The target is the glutaredoxin domain-containing protein from Euplotes crassus.

Target sequence: MGCTFSQDSSGSPSKGMMKSSVDELIDTNPVMIFSKSYCPFCNKAKQLLSKLNVRYKSIELDQVREGTRMQSLLRAKSGQSTVPNIYINKQHIGGSDDLERKFHTKELHALLDQAGVSHS

Starting nanobody (VHH), numbered sequentially along the chain: QVQLQESGGGLVQPGGSLRLSCAASGSISSFDYLGWYRQAPGKQRELVAAIDNRGITDYADSVKGRFTISRDNAKNTVYLQMNSLKPEDTAVYYCTAGRDESNEHYWGQGTQVTVSS

In silico complex, binder last:
Amino acid sequence: MGCTFSQDSSGSPSKGMMKSSVDELIDTNPVMIFSKSYCPFCNKAKQLLSKLNVRYKSIELDQVREGTRMQSLLRAKSGQSTVPNIYINKQHIGGSDDLERKFHTKELHALLDQAGVSHS
Amino acid sequence: QVQLQESGGGLVQPGGSLRLSCAASGSISSFDYLGWYRQAPGKQRELVAAIDNRGITDYADSVKGRFTISRDNAKNTVYLQMNSLKPEDTAVYYCTAGRDESNEHYWGQGTQVTVSS
């Protein structure tokens, strides 16, 4: 018996008591990137974090069996359907351009500090 | 299915220029991103330049200021202008395009660029 997601409001079982794999990844990784291996802007986001010596976790949605489902869950959770989809300290940051913007405004350094994440 | 075909590669002396073209068999206006990757012998394929559907670009640090990506939606073609070429730029250059939500991703067959005296 597998878990089912349902948009039906007519008594569908609540899924609020079980974490999805998306929720678990966000909760256990202070810097989390949902990515696709061929996406140039995913690479751009990763390169920015690497230049700052930030340790991050990424998952390549094009290379995992549940990737399409995870992207749908991310859309429902964040309102963003695209990759990269970035979370820091459980907060939705957005995509590559949002990460770059926070870097240039120094907000990224503050977010990483609040998350207890080492960075340059 | 969209097919991508690169052209414009060849042998060039250091300091020279080349313009790569990538012709698509269909419309490129709906792709979320277009890009150029390269692969030198014994190395991993690396991003060179990318452009998204809003015109935002990204470049590898090693090519910034020397390479320019552009697109012509009417001709369904993406370009890479490569100036001040160095021997380190020697590689097979691949055009790529993708649509994120439909998980569509395409590669060209590649074109050889050799920078040597």

All structures and effects on binding described here are computed, and none is measured.

## Mutant 1: R54G+D100F+H105L

R54G+D100F+H105L is expected to weaken the complex, so the starting design remains the incumbent, the best design so far. In that design, binder Arg54 forms a salt bridge with target Asp97, binder Asp100 forms another with target Lys36, and binder His105 rests against target Tyr38. The mutant replaces all three side chains and cannot be placed reliably on the target. No single substitution can take the blame.

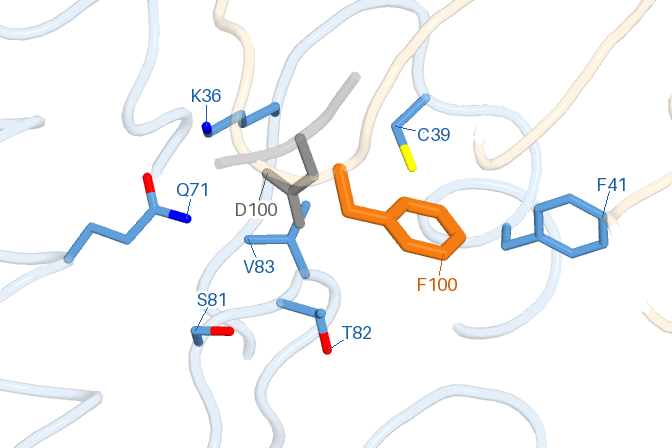
D100F, with the old side chain in gray, the new one in orange and target residues, including Lys36, Gln71 and Val83, in blue. In every panel, a dashed line is a polar contact in that particular model; the text counts only contacts that most of the models share.

## Mutant 2: A50Y

The binder bearing A50Y is predicted to stick to the target far worse than the incumbent. Ala50, in the binder's CDR2 loop, lies against target Pro40 and Phe41. The mutant has no dependable bound structure, but a reasonable inference is that a space suited to a methyl group cannot hold a phenol ring.

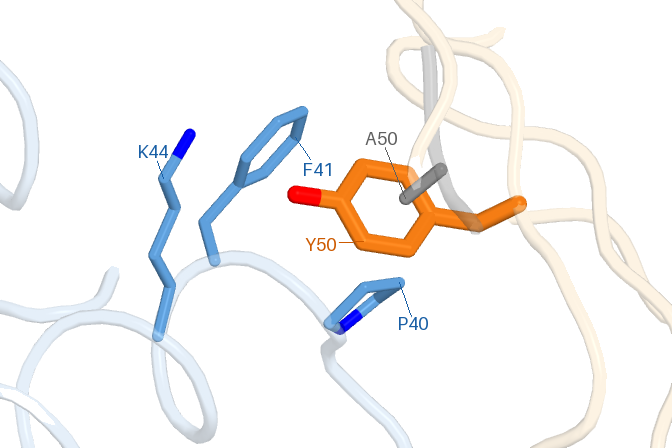
A50Y beside target Pro40, Phe41 and Lys44.

## Mutant 3: I56V

I56V is probably indistinguishable from the incumbent in modelled binding, and is not kept. Ile56 in CDR2 only grazes target Phe41 and Lys44, and the shorter valine still brushes Phe41. Trimming such a peripheral side chain seems to cost little.

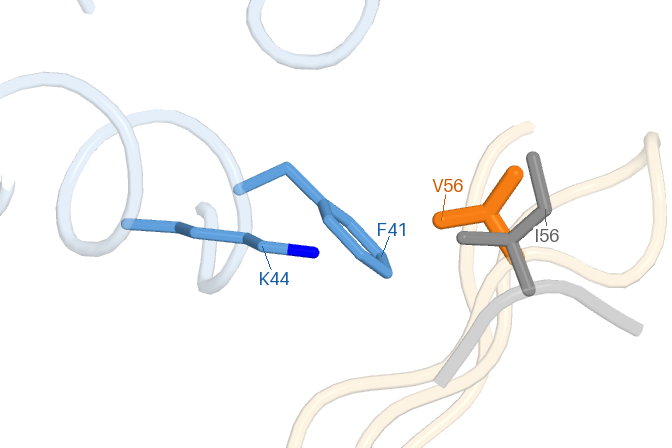
I56V with target Phe41 and Lys44.

## Mutant 4: D52Y

In terms of predicted binding, D52Y is a large step backward from the incumbent. Asp52 in CDR2 sits against target Phe41. An aromatic partner for that ring might look attractive, yet the mutant yields no trustworthy complex. As at binder position 50, tyrosine may simply be too big.

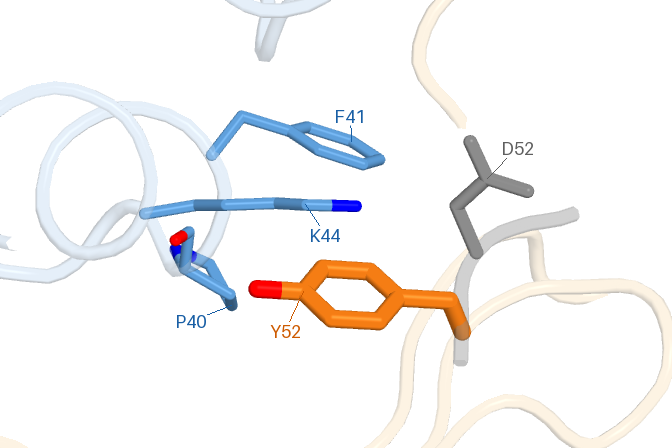
D52Y near target Pro40, Phe41 and Lys44.

## Mutant 5: H105S

H105S leads to a large loss of predicted affinity. His105, in the binder's CDR3 loop, lays its ring against target Tyr38. Serine is probably too short to cover that aromatic surface, although the mutant's placement is too uncertain to show this.

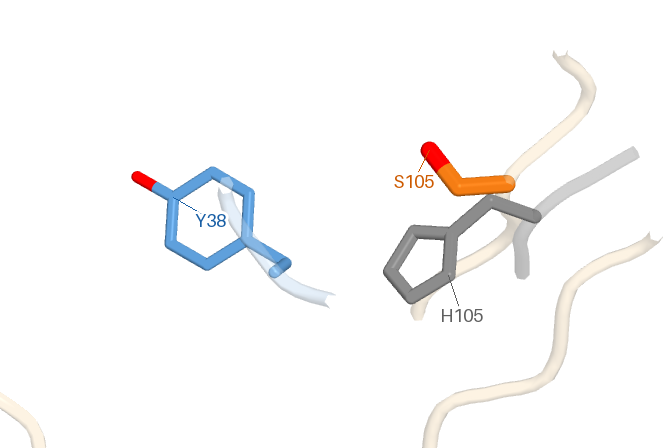
H105S next to target Tyr38.

## Mutant 6: I51L

With I51L, binding is expected to stay about level with the incumbent, which is retained. Isoleucine and leucine at this CDR2 position both make only glancing contact with target Phe41, so exchanging these similar hydrophobic residues apparently changes little.

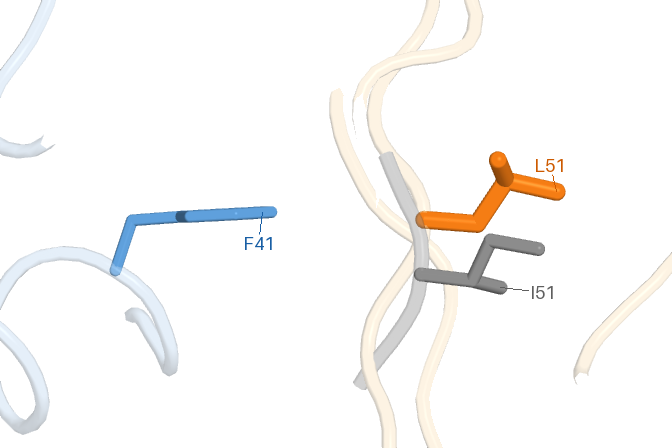
I51L alongside target Phe41.

## Mutant 7: D100Y

D100Y is expected to leave the strength of the complex roughly unchanged, and is not carried forward. Besides its salt bridge to target Lys36, binder Asp100 hydrogen-bonds to target Gln71 and the backbone of Val83. Tyrosine gives up the salt bridge, but makes backbone hydrogen bonds to target Lys36 and Gln71 and nestles against Cys39, Thr82 and Val83. Nonpolar contact plausibly offsets the lost charge pair.

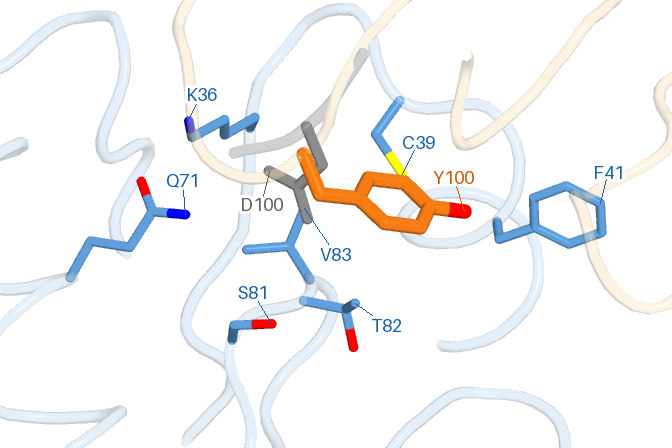
D100Y among target Lys36, Cys39, Gln71, Thr82 and Val83.

## Mutant 8: N103K

The binder bearing N103K is predicted to hold the target less well than the incumbent. Asn103 in CDR3 hydrogen-bonds to target Lys36 and Tyr38. A lysine side chain cannot accept hydrogen bonds as the amide does, and would bring positive charge near Lys36. Either could matter, but there is no reliable mutant complex to inspect.

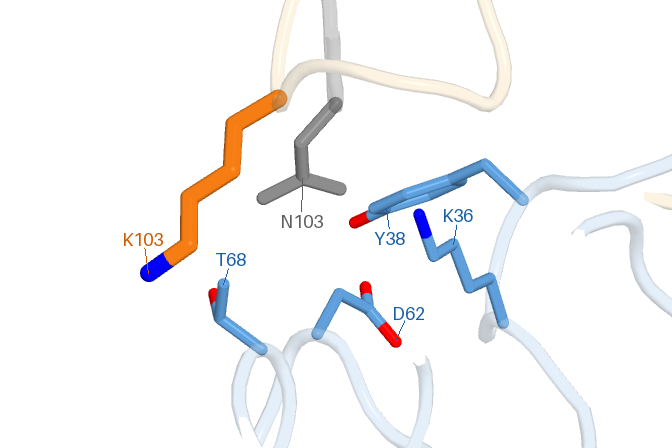
N103K with target Lys36, Tyr38, Asp62 and Thr68.

## Mutant 9: Y33F

Y33F is probably far tighter than the incumbent, according to the prediction, and takes its place. Tyr33 in CDR1 contacts target Tyr38, Pro40 and Phe41. Phenylalanine keeps these partners and adds Cys39. Elsewhere, binder Arg99 and Asp100 gain backbone hydrogen bonds to target Tyr38, and binder Asn103 settles against target Lys36, while binder Glu101 loses its packing against target Ser81.

Only a hydroxyl has been removed. Burying a polar group without a partner is costly, so its removal may let the ring, and CDR3 with it, fit this largely nonpolar patch more closely.

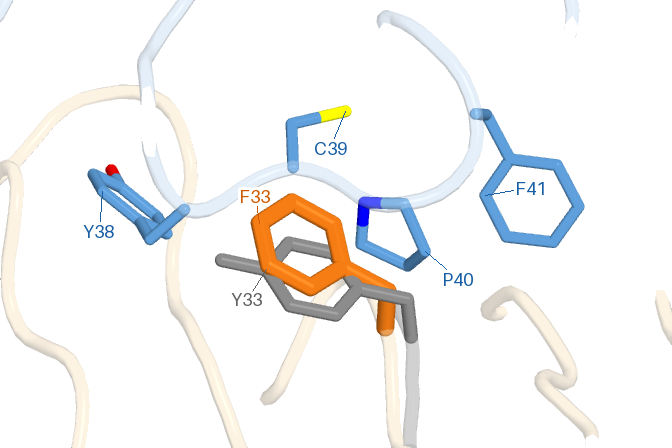
Y33F against target Tyr38, Cys39, Pro40 and Phe41.

## Mutant 10: D58N+D100G+N103M

For computed binding, D58N+D100G+N103M is a major step back from the Y33F incumbent. There, binder Asp58 forms a salt bridge with target Lys44, which asparagine loses despite gaining a hydrogen bond to the backbone of target Pro40. Binder Gly100 offers only backbone hydrogen bonds. Binder Met103 touches target Lys36, Leu61, Asp62 and Gly67, but forfeits the hydrogen bonds to Lys36 and Tyr38. The combined polar losses probably outweigh the new contacts, though their shares cannot be separated.

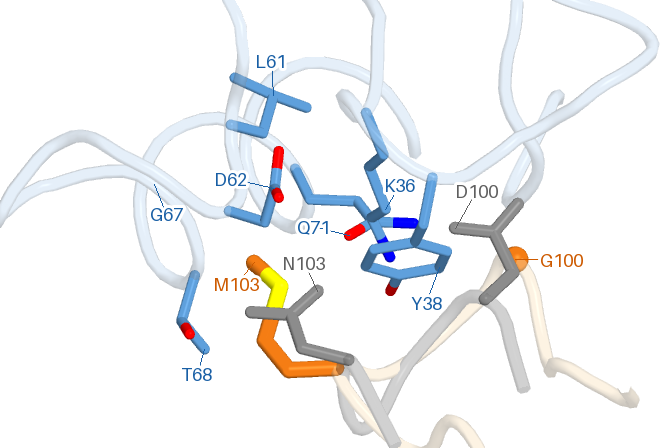
N103M and D100G with target residues including Lys36, Tyr38, Asp62 and Gln71.

## Mutant 11: D100F

D100F brings a steep drop in predicted affinity. Binder Asp100 ties CDR3 to target Lys36, Tyr38, Gln71 and Val83 through polar contacts, whereas phenylalanine here merely leans on target Phe41 and Thr82. New hydrogen bonds elsewhere, including one from binder Tyr37 to target Asn43, apparently fail to compensate.

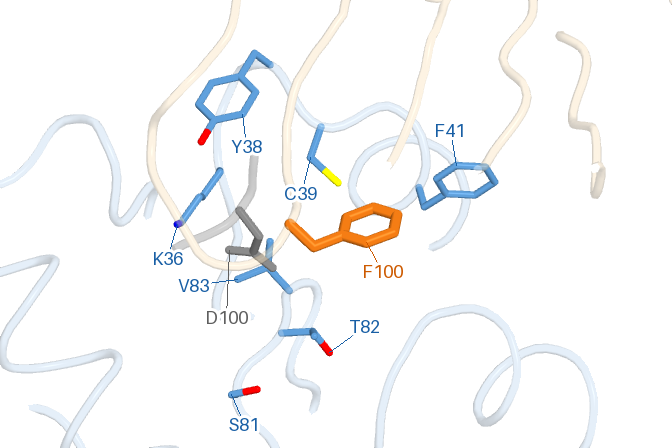
D100F among target Lys36, Phe41, Thr82 and Val83.

## Mutant 12: H105S

When H105S is made on the Y33F incumbent, binding is expected to decrease sharply. Binder His105 still lies against target Tyr38, and the serine mutant again has no convincing bound arrangement. The same result in two backgrounds strengthens the inference that this ring contact matters.

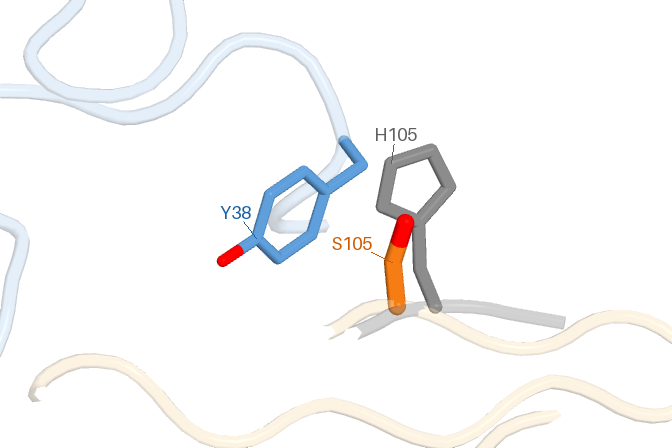
H105S and target Tyr38.

## Mutant 13: A50L

A50L is expected to weaken the complex greatly. Leucine matches the nonpolar character of target Pro40 and Phe41, which binder Ala50 touches, yet no reliable complex emerges. With both an aromatic and an aliphatic replacement faring badly, size is the likely problem.

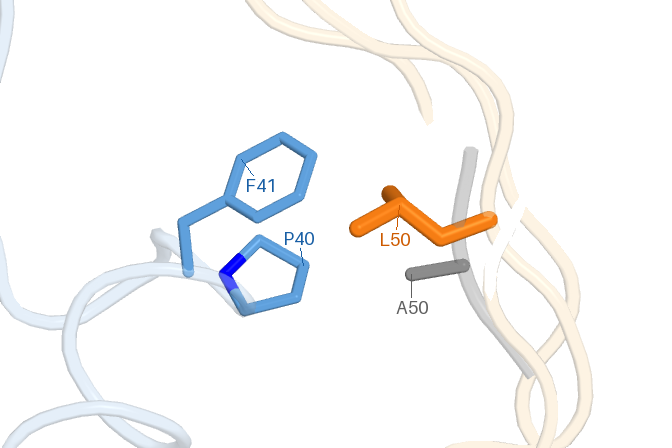
A50L beside target Pro40 and Phe41.

## Mutant 14: D58E

The binder bearing D58E is predicted to stick better, making Y33F+D58E the incumbent. Glu58 in CDR2 still contacts target Phe41 and Lys44, but loses the salt bridge and approaches the like charge of the target's Glu100. These local changes do not explain the gain.

The cause may lie elsewhere: binder Asp61 now pairs with target Lys44, and binder Tyr37 meets target Pro40, although binder Lys64 also comes unfavorably close to target Lys44.

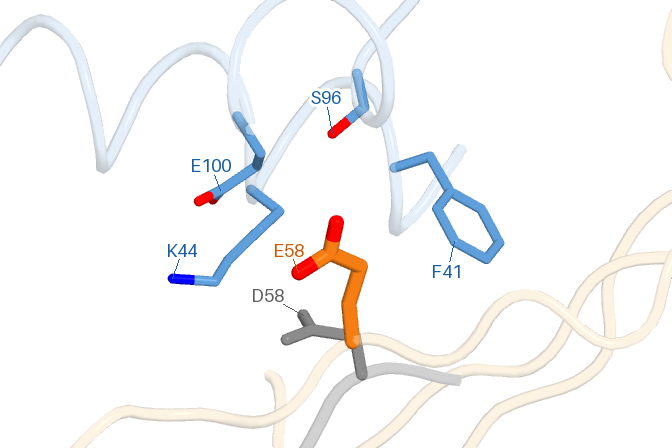
D58E with target Phe41, Lys44, Ser96 and Glu100.

## Mutant 15: D52N+E58D+D100F

D52N+E58D+D100F is modelled as probably tighter than the incumbent, and replaces it. Binder Asn52 stays against target Phe41. Restored binder Asp58 recovers its salt bridge to target Lys44, and the contacts that came with D58E disappear. Binder Phe100 keeps a backbone hydrogen bond to target Lys36 and fits against Lys36, Tyr38, Cys39, Thr82 and Val83, while binder Ile56 reaches target Asp97.

This design differs from the poorly performing mutant 11 only by D52N, so that substitution makes the difference when Phe100 is present. Removing a charge beside target Phe41 may let the binder seat differently, though the unchanged contact at binder position 52 does not reveal how.

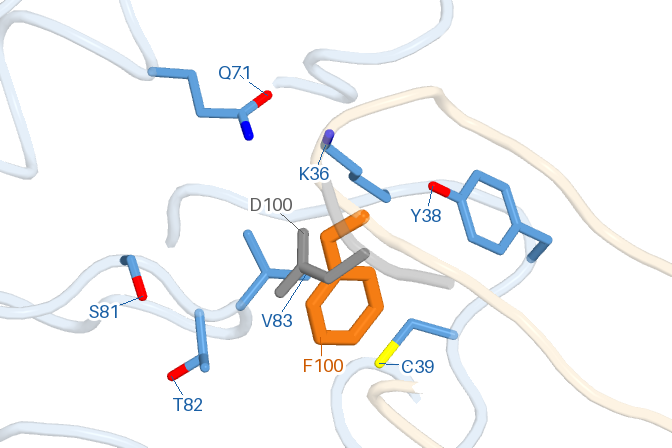
D100F among target Lys36, Tyr38, Cys39, Thr82 and Val83.

## Mutant 16: F33W+F100W+E101G

In terms of predicted binding, F33W+F100W+E101G falls far behind the incumbent. Binder Trp33 keeps the same partners, but Trp100 shifts toward target Ser81 and away from Tyr38 and Cys39. Binder Gly101 loses glutamate's salt bridge to target Arg75 and hydrogen bond to Gln71, and binder Asn103 lets go of target Tyr38. Oversized rings, lost polar contacts or a more flexible CDR3 could each contribute.

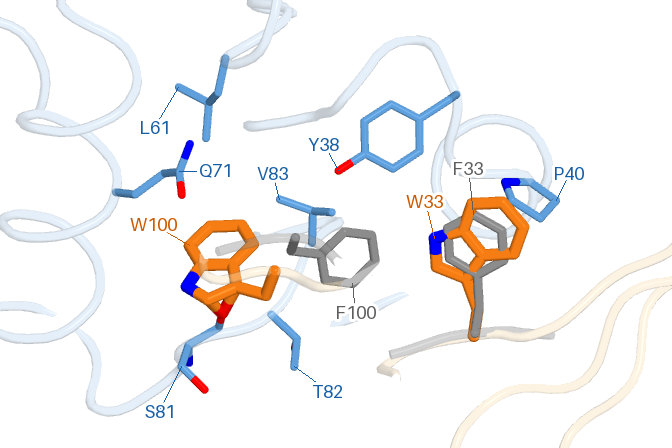
F100W and F33W with target residues including Tyr38, Pro40, Ser81 and Val83.

## What this target wants from a binder

The best design overall is mutant 15, which carries Y33F+D52N+D100F relative to the start and is predicted to bind far better than it.

Final sequence: QVQLQESGGGLVQPGGSLRLSCAASGSISSFDFLGWYRQAPGKQRELVAAINNRGITDYADSVKGRFTISRDNAKNTVYLQMNSLKPEDTAVYYCTAGRFESNEHYWGQGTQVTVSS

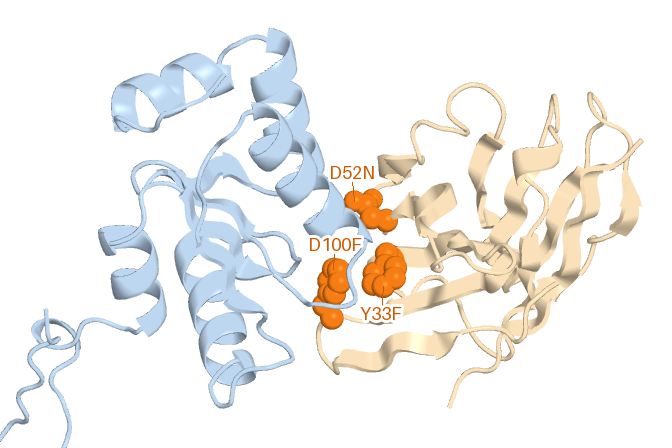
The final complex, with the target in pale blue, the binder in pale orange and the side chains changed by Y33F+D52N+D100F as orange spheres.

The predictions favor a close, largely nonpolar fit around target Tyr38, Cys39, Pro40 and Phe41. On the binder, that means phenylalanine at 33, a small alanine at 50 and the histidine ring at 105. Binder position 100 accepts either aspartate with its polar network or a well-seated aromatic ring, but phenylalanine is favored there only alongside neutral Asn52.

Around this center, the favored design pairs binder Arg54 with target Asp97, binder Asp58 with target Lys44 and binder Glu101 with target Arg75, although the value of each salt bridge is not established, and glutamate also serves at 58 in the Y33F background. Binder position 103 appears to prefer an amide that can hydrogen-bond to target Lys36 and Tyr38. Conservative substitutions at binder positions 51 and 56 make little difference.

The predictions disfavor bulk at binder positions 50 and 52, the tyrosine hydroxyl at 33, lysine at 103 and serine at 105, as well as combinations that strip several polar contacts from CDR3 through glycine and bulkier replacements.